Client: The target is an Rrf2 family transcriptional regulator from Pelagicoccus, or possibly one domain of it: MIKFGKFSQYAVACLTCLAEVYHQRNSKLSSSEISRRIQLPQPTVSKTMNALVIAGFAQSAHGPHGGFSLARHPSDICLIEIVRIFEKCDGLPCCYKSQKHSHTCLHPLHNSLSAISESLESLFKEKTLEALIESKTAALKSERASL

The starting minibinder is: DELEEYRENLRRYKAVFDTFMPLELAYLERNPGDERGRASRRRFERLARRALAAFAEIERLLQ

Computed backbone of the complex, before any changes:
Amino acid sequence: MIKFGKFSQYAVACLTCLAEVYHQRNSKLSSSEISRRIQLPQPTVSKTMNALVIAGFAQSAHGPHGGFSLARHPSDICLIEIVRIFEKCDGLPCCYKSQKHSHTCLHPLHNSLSAISESLESLFKEKTLEALIESKTAALKSERASL
Amino acid sequence: DELEEYRENLRRYKAVFDTFMPLELAYLERNPGDERGRASRRRFERLARRALAAFAEIERLLQ
């Protein structure tokens, strides 16, 4: 079962910021610029971005023009890859203090969470970071059209 | 404890779902109504309803 933690969501938000500027002359964003765009504390952004650099999705540069940039083209980054960096391979507590998974009171919870996880995984399996940016643009147009 | 960890994971799944479902709907609306586009939209709506039903069941069981 995939565990969609908050750091997976932070990672997607951080990389989306970098993807939005990827084709610009200055395609770097500092941790403070990212922090401002996604409204997260800068230490949280720095921790998230360091993990993304280690995982090979981003790169960092030092100095007065330093910051973070994408290490790969946005069309080459699938959302499921980002989520899996931060996924723990631990089980949810599906069995009430038991060695057996046949305990009926928790089994429906485990099945329901698996169904949600599988549905989300299926929806994002081939969704790229570039496609997500296109979806954000489409959502903004749809919202304006509804006004 | 185990139940609180379960509740925290539920909140995170719901946050992911609420963030990405509107974006996917907007994307599907840009790919207009040929048979493939309509079939893809119906599949997405079925998956979304399944996930929403599962969220409601979990909330009921945790009360």

Consultant: Every structure and outcome here comes from computation, with nothing measured in an assay.

Client: In the first trial, does changing the binder's tyrosine 6 to glutamine make it bind more or less avidly?

Consultant: Less avidly, by prediction. Neither version has a reliable placement on the target, so contacts cannot explain this uncertain result. The starting design remains the current lead.

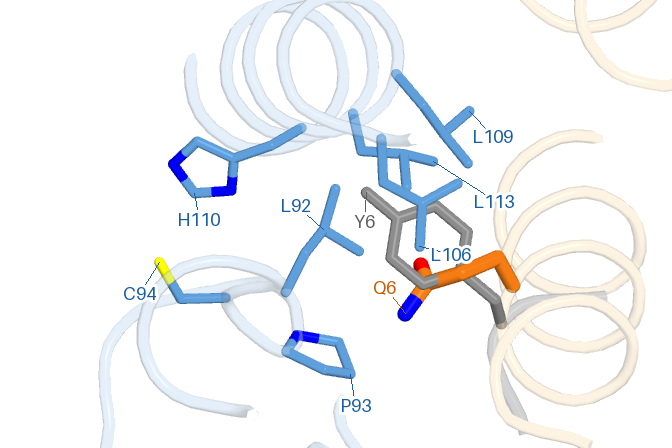
Tyrosine 6 to glutamine near target Leu92, Leu109 and Leu113, with the old side chain gray, the new one orange and target residues blue. These views use one predicted model apiece and draw its polar contacts as dashes; the text goes by what most predictions agree on, which may be fewer bonds.

Client: What do asparagine 9 to arginine and alanine 51 to isoleucine do to binding?

Consultant: They greatly strengthen predicted binding, and both enter the current lead. A defined pose emerges. On the first helix, Arg9 lies against target Lys3, Leu92 and Leu113 and forms a salt bridge with Asp90. On the second, Ile51 meets target Ser119 and Leu120. Either longer side chain could help anchor the binder.

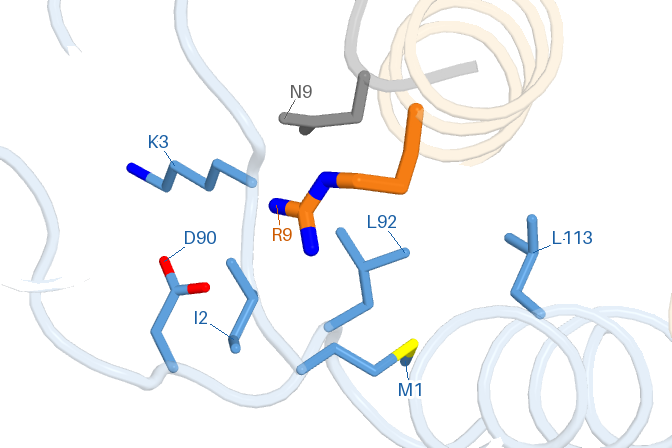
Asparagine 9 to arginine near target Lys3, Asp90, Leu92 and Leu113.

Client: On this current lead, does tyrosine 6 to glutamine sacrifice binding strength?

Consultant: Yes, a great deal of predicted strength, so it is dropped. Tyr6 sits among target Leu92, Leu106, Leu109, His110 and Leu113; with glutamine, the whole pose becomes uncertain. A polar amide probably cannot replace an aromatic ring on this leucine-rich patch.

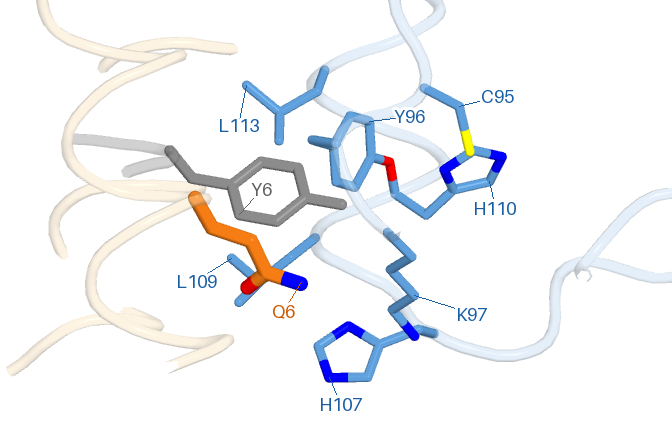
Tyrosine 6 to glutamine near target Leu109, His110 and Leu113.

Client: What is your estimate for tyrosine 6 to glutamine with arginine 50 to lysine?

Consultant: The pair weakens binding, by this estimate, and is discarded. Gln6 retains only target Leu109 and Leu113 from the ring's patch, while residue 50, on the second helix, grazes target Ser119 either way. The contacts don't establish why this loss is milder than with glutamine alone.

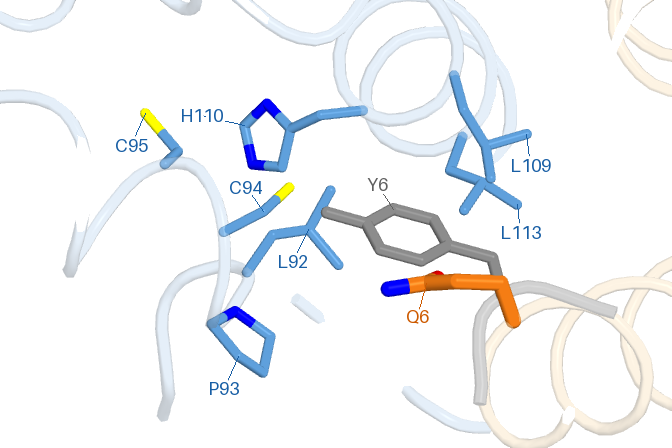
Tyrosine 6 to glutamine near target Leu92, Leu109 and Leu113.

Client: With leucine 23 to valine and alanine 39 to arginine, is binding more or less avid?

Consultant: Less avid in the model, so neither stays. The first helix's Leu23 reaches target Ser135 and Lys136, but the shorter valine reaches only Ser135. Residue 39 has no lasting target contact in either form. Lost reach is a plausible cause, though not an isolated one.

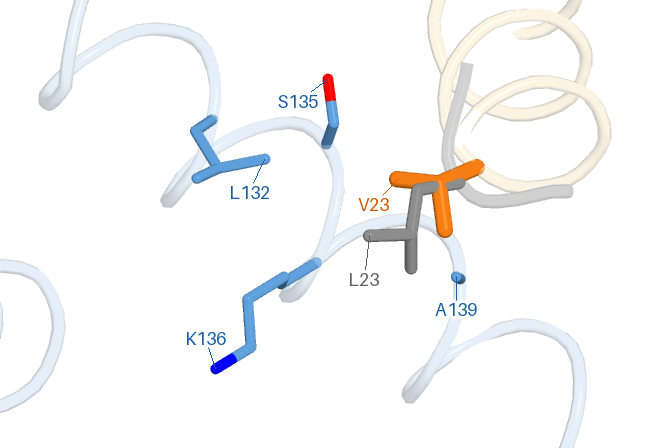
Leucine 23 to valine near target Ser135 and Lys136.

Client: What do glutamate 24 to alanine, leucine 47 to methionine and leucine 61 to phenylalanine do?

Consultant: They sharply weaken predicted binding and are set aside. In the current lead, Glu24 forms a salt bridge with target Lys127, Leu47 rests against target Ser119, Ser122 and Leu123, and Leu61 meets target Pro108 and Leu109. The variant has no dependable pose. Alanine cannot pair with a charge, but the reshaped hydrophobic side chains may also contribute.

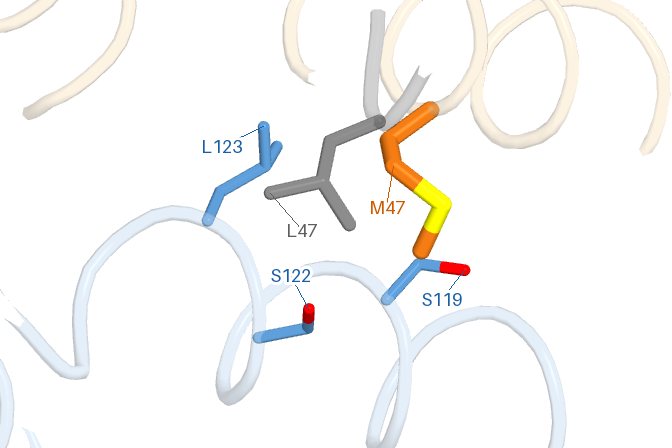
Leucine 47 to methionine near target Ser119, Ser122 and Leu123.

Client: Does phenylalanine 44 to tyrosine sacrifice strength?

Consultant: No, predicted strength improves, and Tyr44 joins the current lead. This second-helix ring goes from brushing target Leu123 to sitting firmly against it. Binder Leu47 gains target Ile116 and Leu120 while leaving Ser122. The added hydroxyl shows no hydrogen bond to the target, so the benefit may come from reseating the helix.

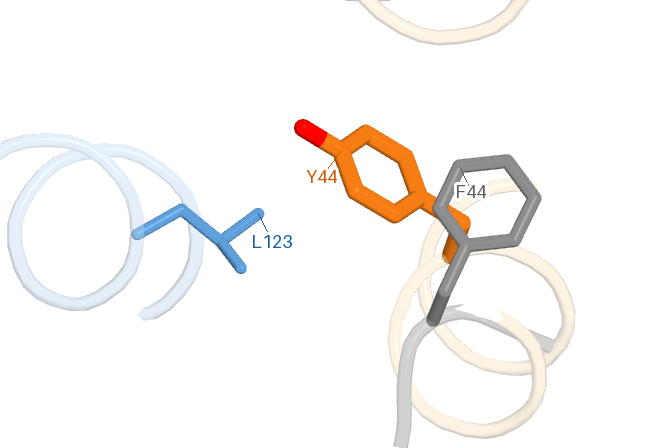
Phenylalanine 44 to tyrosine near target Leu123, with the old binder laid onto the new pose.

Client: Could you estimate the effect of tyrosine 6 to serine with tyrosine 13 to isoleucine?

Consultant: They greatly weaken binding, by this estimate, and the current lead stands. Ser6 only skims the leucine patch. Tyr13, also on the first helix, spans target Ile2, Phe4, Leu113, Ile116, Ser117 and Leu120 and hydrogen-bonds to that Ile2's backbone; isoleucine keeps only Ile116. The pose shifts, suggesting that these smaller side chains cannot hold the helix in place.

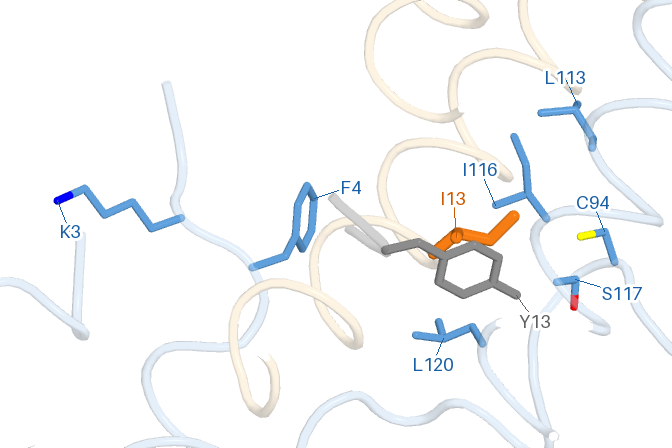
Tyrosine 13 to isoleucine near target Phe4, Leu113, Ile116 and Leu120.

Client: Is binding more or less avid with glutamate 2 to isoleucine, threonine 19 to alanine and serine 40 to phenylalanine?

Consultant: More avid, by prediction, and all three enter the current lead. At the binder's tip, residue 2 trades target Pro93 for Tyr96 and Leu106. Unlike serine, Phe40 reaches target Leu123, which binder Met21 also gains and Tyr44 gives up. Residue 19 stays off the interface. Added hydrophobic coverage probably helps, though no single substitution can be credited.

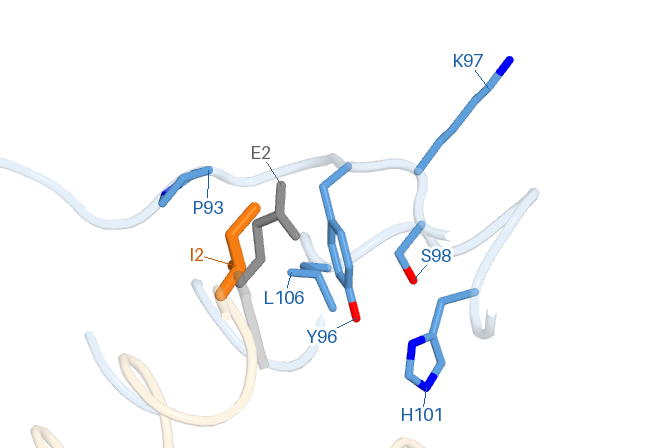
Glutamate 2 to isoleucine near target Pro93, Tyr96 and Leu106.

Client: What do tyrosine 6 to glutamine and glutamate 24 to aspartate do?

Consultant: They severely weaken modelled binding and are rejected. Gln6 loses target Leu106, Leu109 and His110, plus a hydrogen bond to the Pro93 backbone. The shorter Asp24 keeps the salt bridge to target Lys127 and a hydrogen bond to Ser135, but lies less snugly along the lysine. Earlier trials make the missing ring the likelier cause.

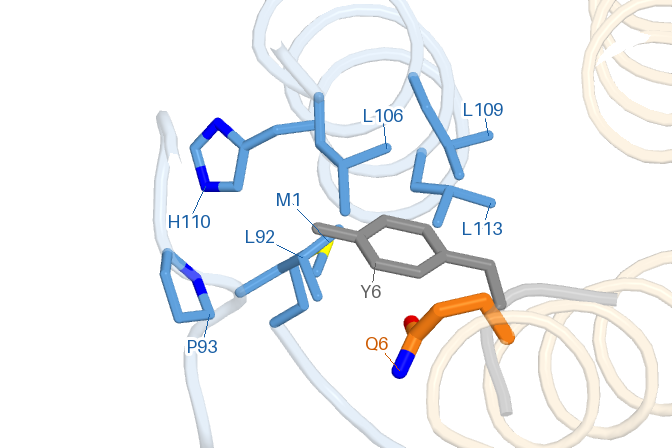
Tyrosine 6 to glutamine near target Pro93, Leu106, Leu109 and His110.

Client: Does phenylalanine 20 to leucine sacrifice strength?

Consultant: Yes, predicted strength falls, so Phe20 stays. From the first helix, its ring spans target Phe124 and Leu132, whereas leucine reaches only Phe124. Binder Val16 also loses target Leu120. This site seems to need size as well as hydrophobicity.

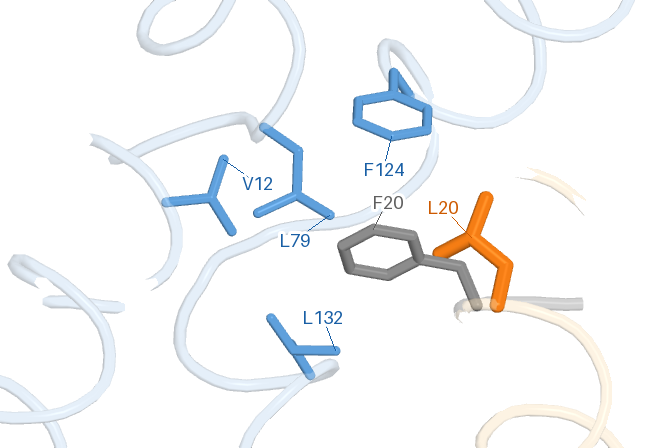
Phenylalanine 20 to leucine near target Phe124 and Leu132.

Client: What is your estimate for tyrosine 13 to histidine with leucine 47 to arginine?

Consultant: Much weaker binding, by this estimate; neither is kept. His13 preserves most of tyrosine's contacts and adds a hydrogen bond to target Ser117, though it loses Met1 and Lys3. Arg47 gives up leucine's seat on target Ile116, Ser119 and Leu120, merely grazing Ser122 and Leu123. A charge probably suits that hydrophobic seat poorly, but histidine may share the blame.

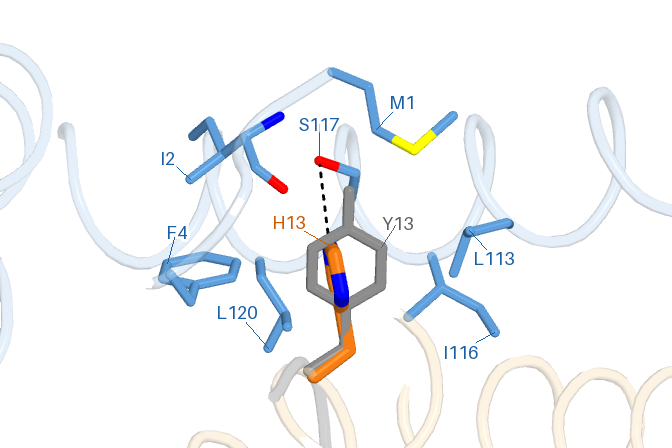
Tyrosine 13 to histidine near target Ile2, Phe4 and Ser117.

Client: Do tyrosine 6 to glutamine, glutamate 24 to aspartate and alanine 53 to lysine give more or less avid binding?

Consultant: Less avid, by prediction, so the current lead holds. Gln6 again retains only target Leu92 and Leu113. Asp24 keeps its salt bridge to target Lys127 but loses the Ser135 hydrogen bond. Lys53 makes no persistent target contact, leaving it unclear why the loss is smaller than without it.

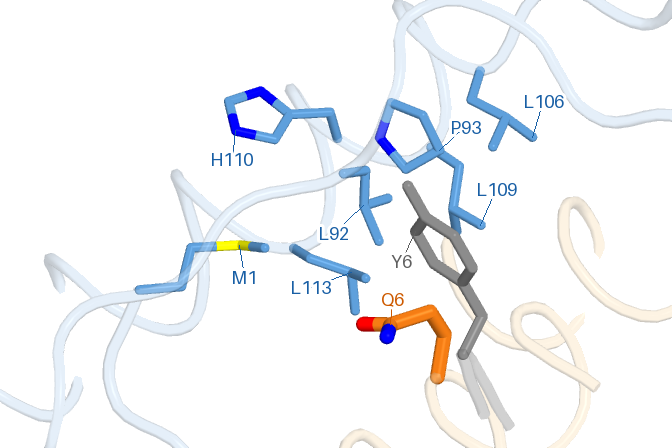
Tyrosine 6 to glutamine near target Leu92, Leu109 and Leu113.

Client: What does alanine 53 to lysine do alone?

Consultant: Nothing notable; predicted binding holds steady, and it is not adopted. Neither side chain engages the target from this spot on the second helix, which probably explains the tolerance.

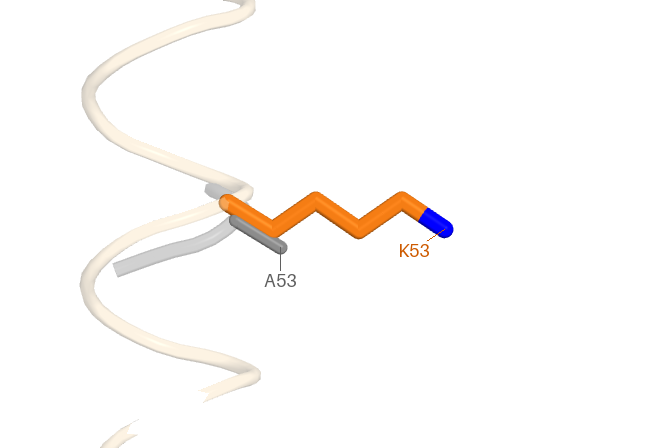
Alanine 53 to lysine, with no target residue close enough to be drawn.

Client: Does tyrosine 27 to leucine sacrifice strength?

Consultant: Yes, in the prediction, so Tyr27 stays. Late in the first helix, it lies against target Ser135 and Ala138. Leucine keeps both and adds Glu134, so the contacts don't explain the loss. A flat ring may simply fit better.

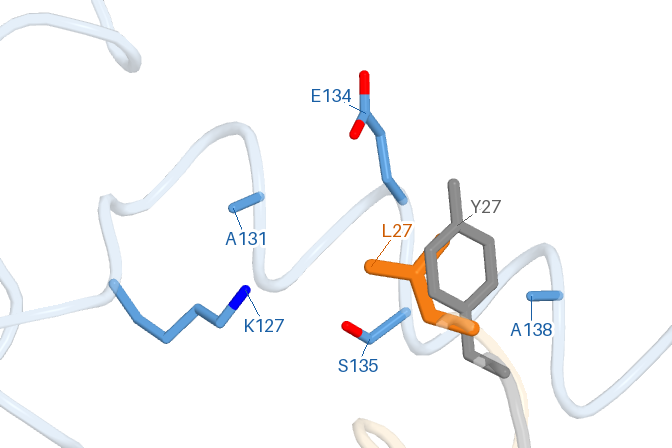
Tyrosine 27 to leucine near target Glu134, Ser135 and Ala138.

Client: Could you estimate the effect of leucine 25 to glycine, arginine 30 to lysine and arginine 50 to lysine?

Consultant: They weaken binding, by this estimate, and none is retained. The lysines preserve the arginines' contacts, residue 30 with target Ala138 and residue 50 with target Ile116. Residue 25 is off the interface, but glycine may loosen the first helix. That would fit binder Glu24 losing its hydrogen bond to target Ser135, and Tyr27 losing target Ala138.

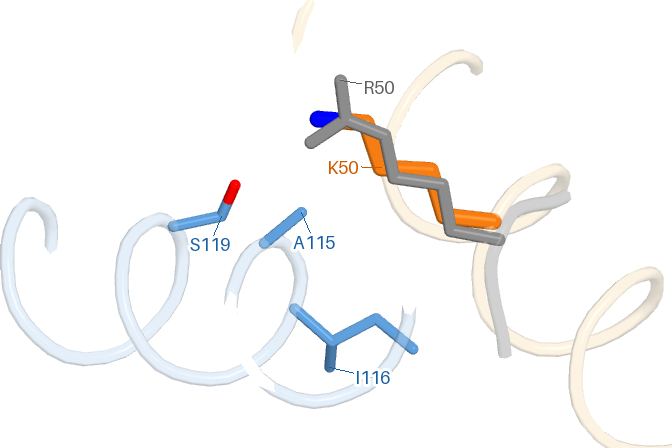
Arginine 50 to lysine near target Ala115, Ile116 and Ser119.

Client: With leucine 10 to phenylalanine, glutamate 24 to arginine and leucine 61 to glutamate, is binding more or less avid?

Consultant: Far less avid in the model, so all are dropped. Phe10 sits closer against target Leu113 than leucine does, but the pose shifts. Arg24 loses the salt bridge to target Lys127 and the hydrogen bond to Ser135, and Glu61 loses a backbone hydrogen bond to target His101. Repulsion between Arg24 and Lys127 is one plausible contributor.

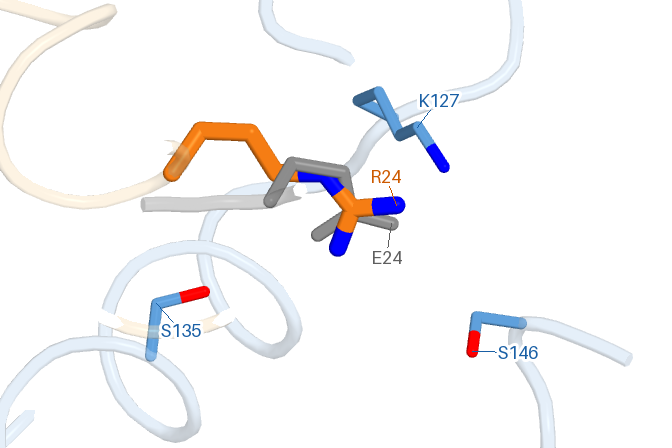
Glutamate 24 to arginine near target Lys127 and Ser135.

Client: Which design comes out best overall?

Consultant: The current lead, which adds Ile2, Arg9, Ala19, Phe40, Tyr44 and Ile51 to the start. It has a confidently modelled interface and far stronger predicted binding: DILEEYRERLRRYKAVFDAFMPLELAYLERNPGDERGRAFRRRYERLARRILAAFAEIERLLQ

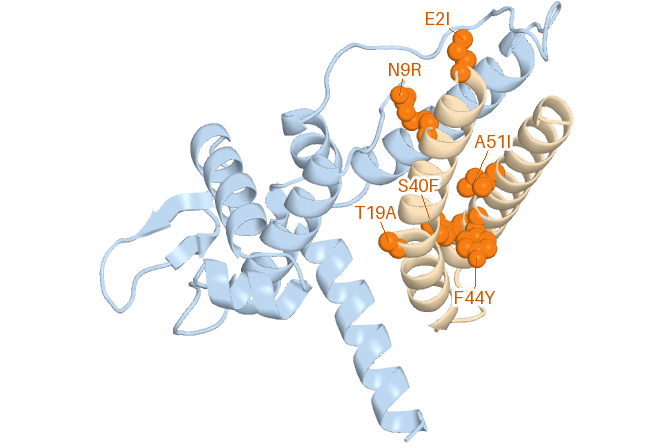
The whole final complex, with the target pale blue, the binder pale orange and side chains that differ from the start as orange spheres.

Client: What does this target want from a binder?

Consultant: The predictions favor large aromatic side chains along the first helix: Tyr6 on the target's leucine patch, Tyr13 between its N-terminus and Leu113 to Leu120, Phe20 across its Phe124 and Leu132, and Tyr27 by its Ala138. They also favor an acidic residue 24, preferably glutamate, facing target Lys127.

Evidence from grouped substitutions supports a long Arg9, leucine at 23, and hydrophobic residues at binder positions 2, 40, 47 and 51, the last three covering target Ile116 to Leu123. Tyrosine is favored over phenylalanine at 44, though its direct contact does not persist.

The predictions argue against shrinking the aromatic residues or making position 6 polar and, less certainly, against a positive charge at 24 or 47 and glycine within the first helix. Position 53, away from the target, tolerates lysine as well as alanine.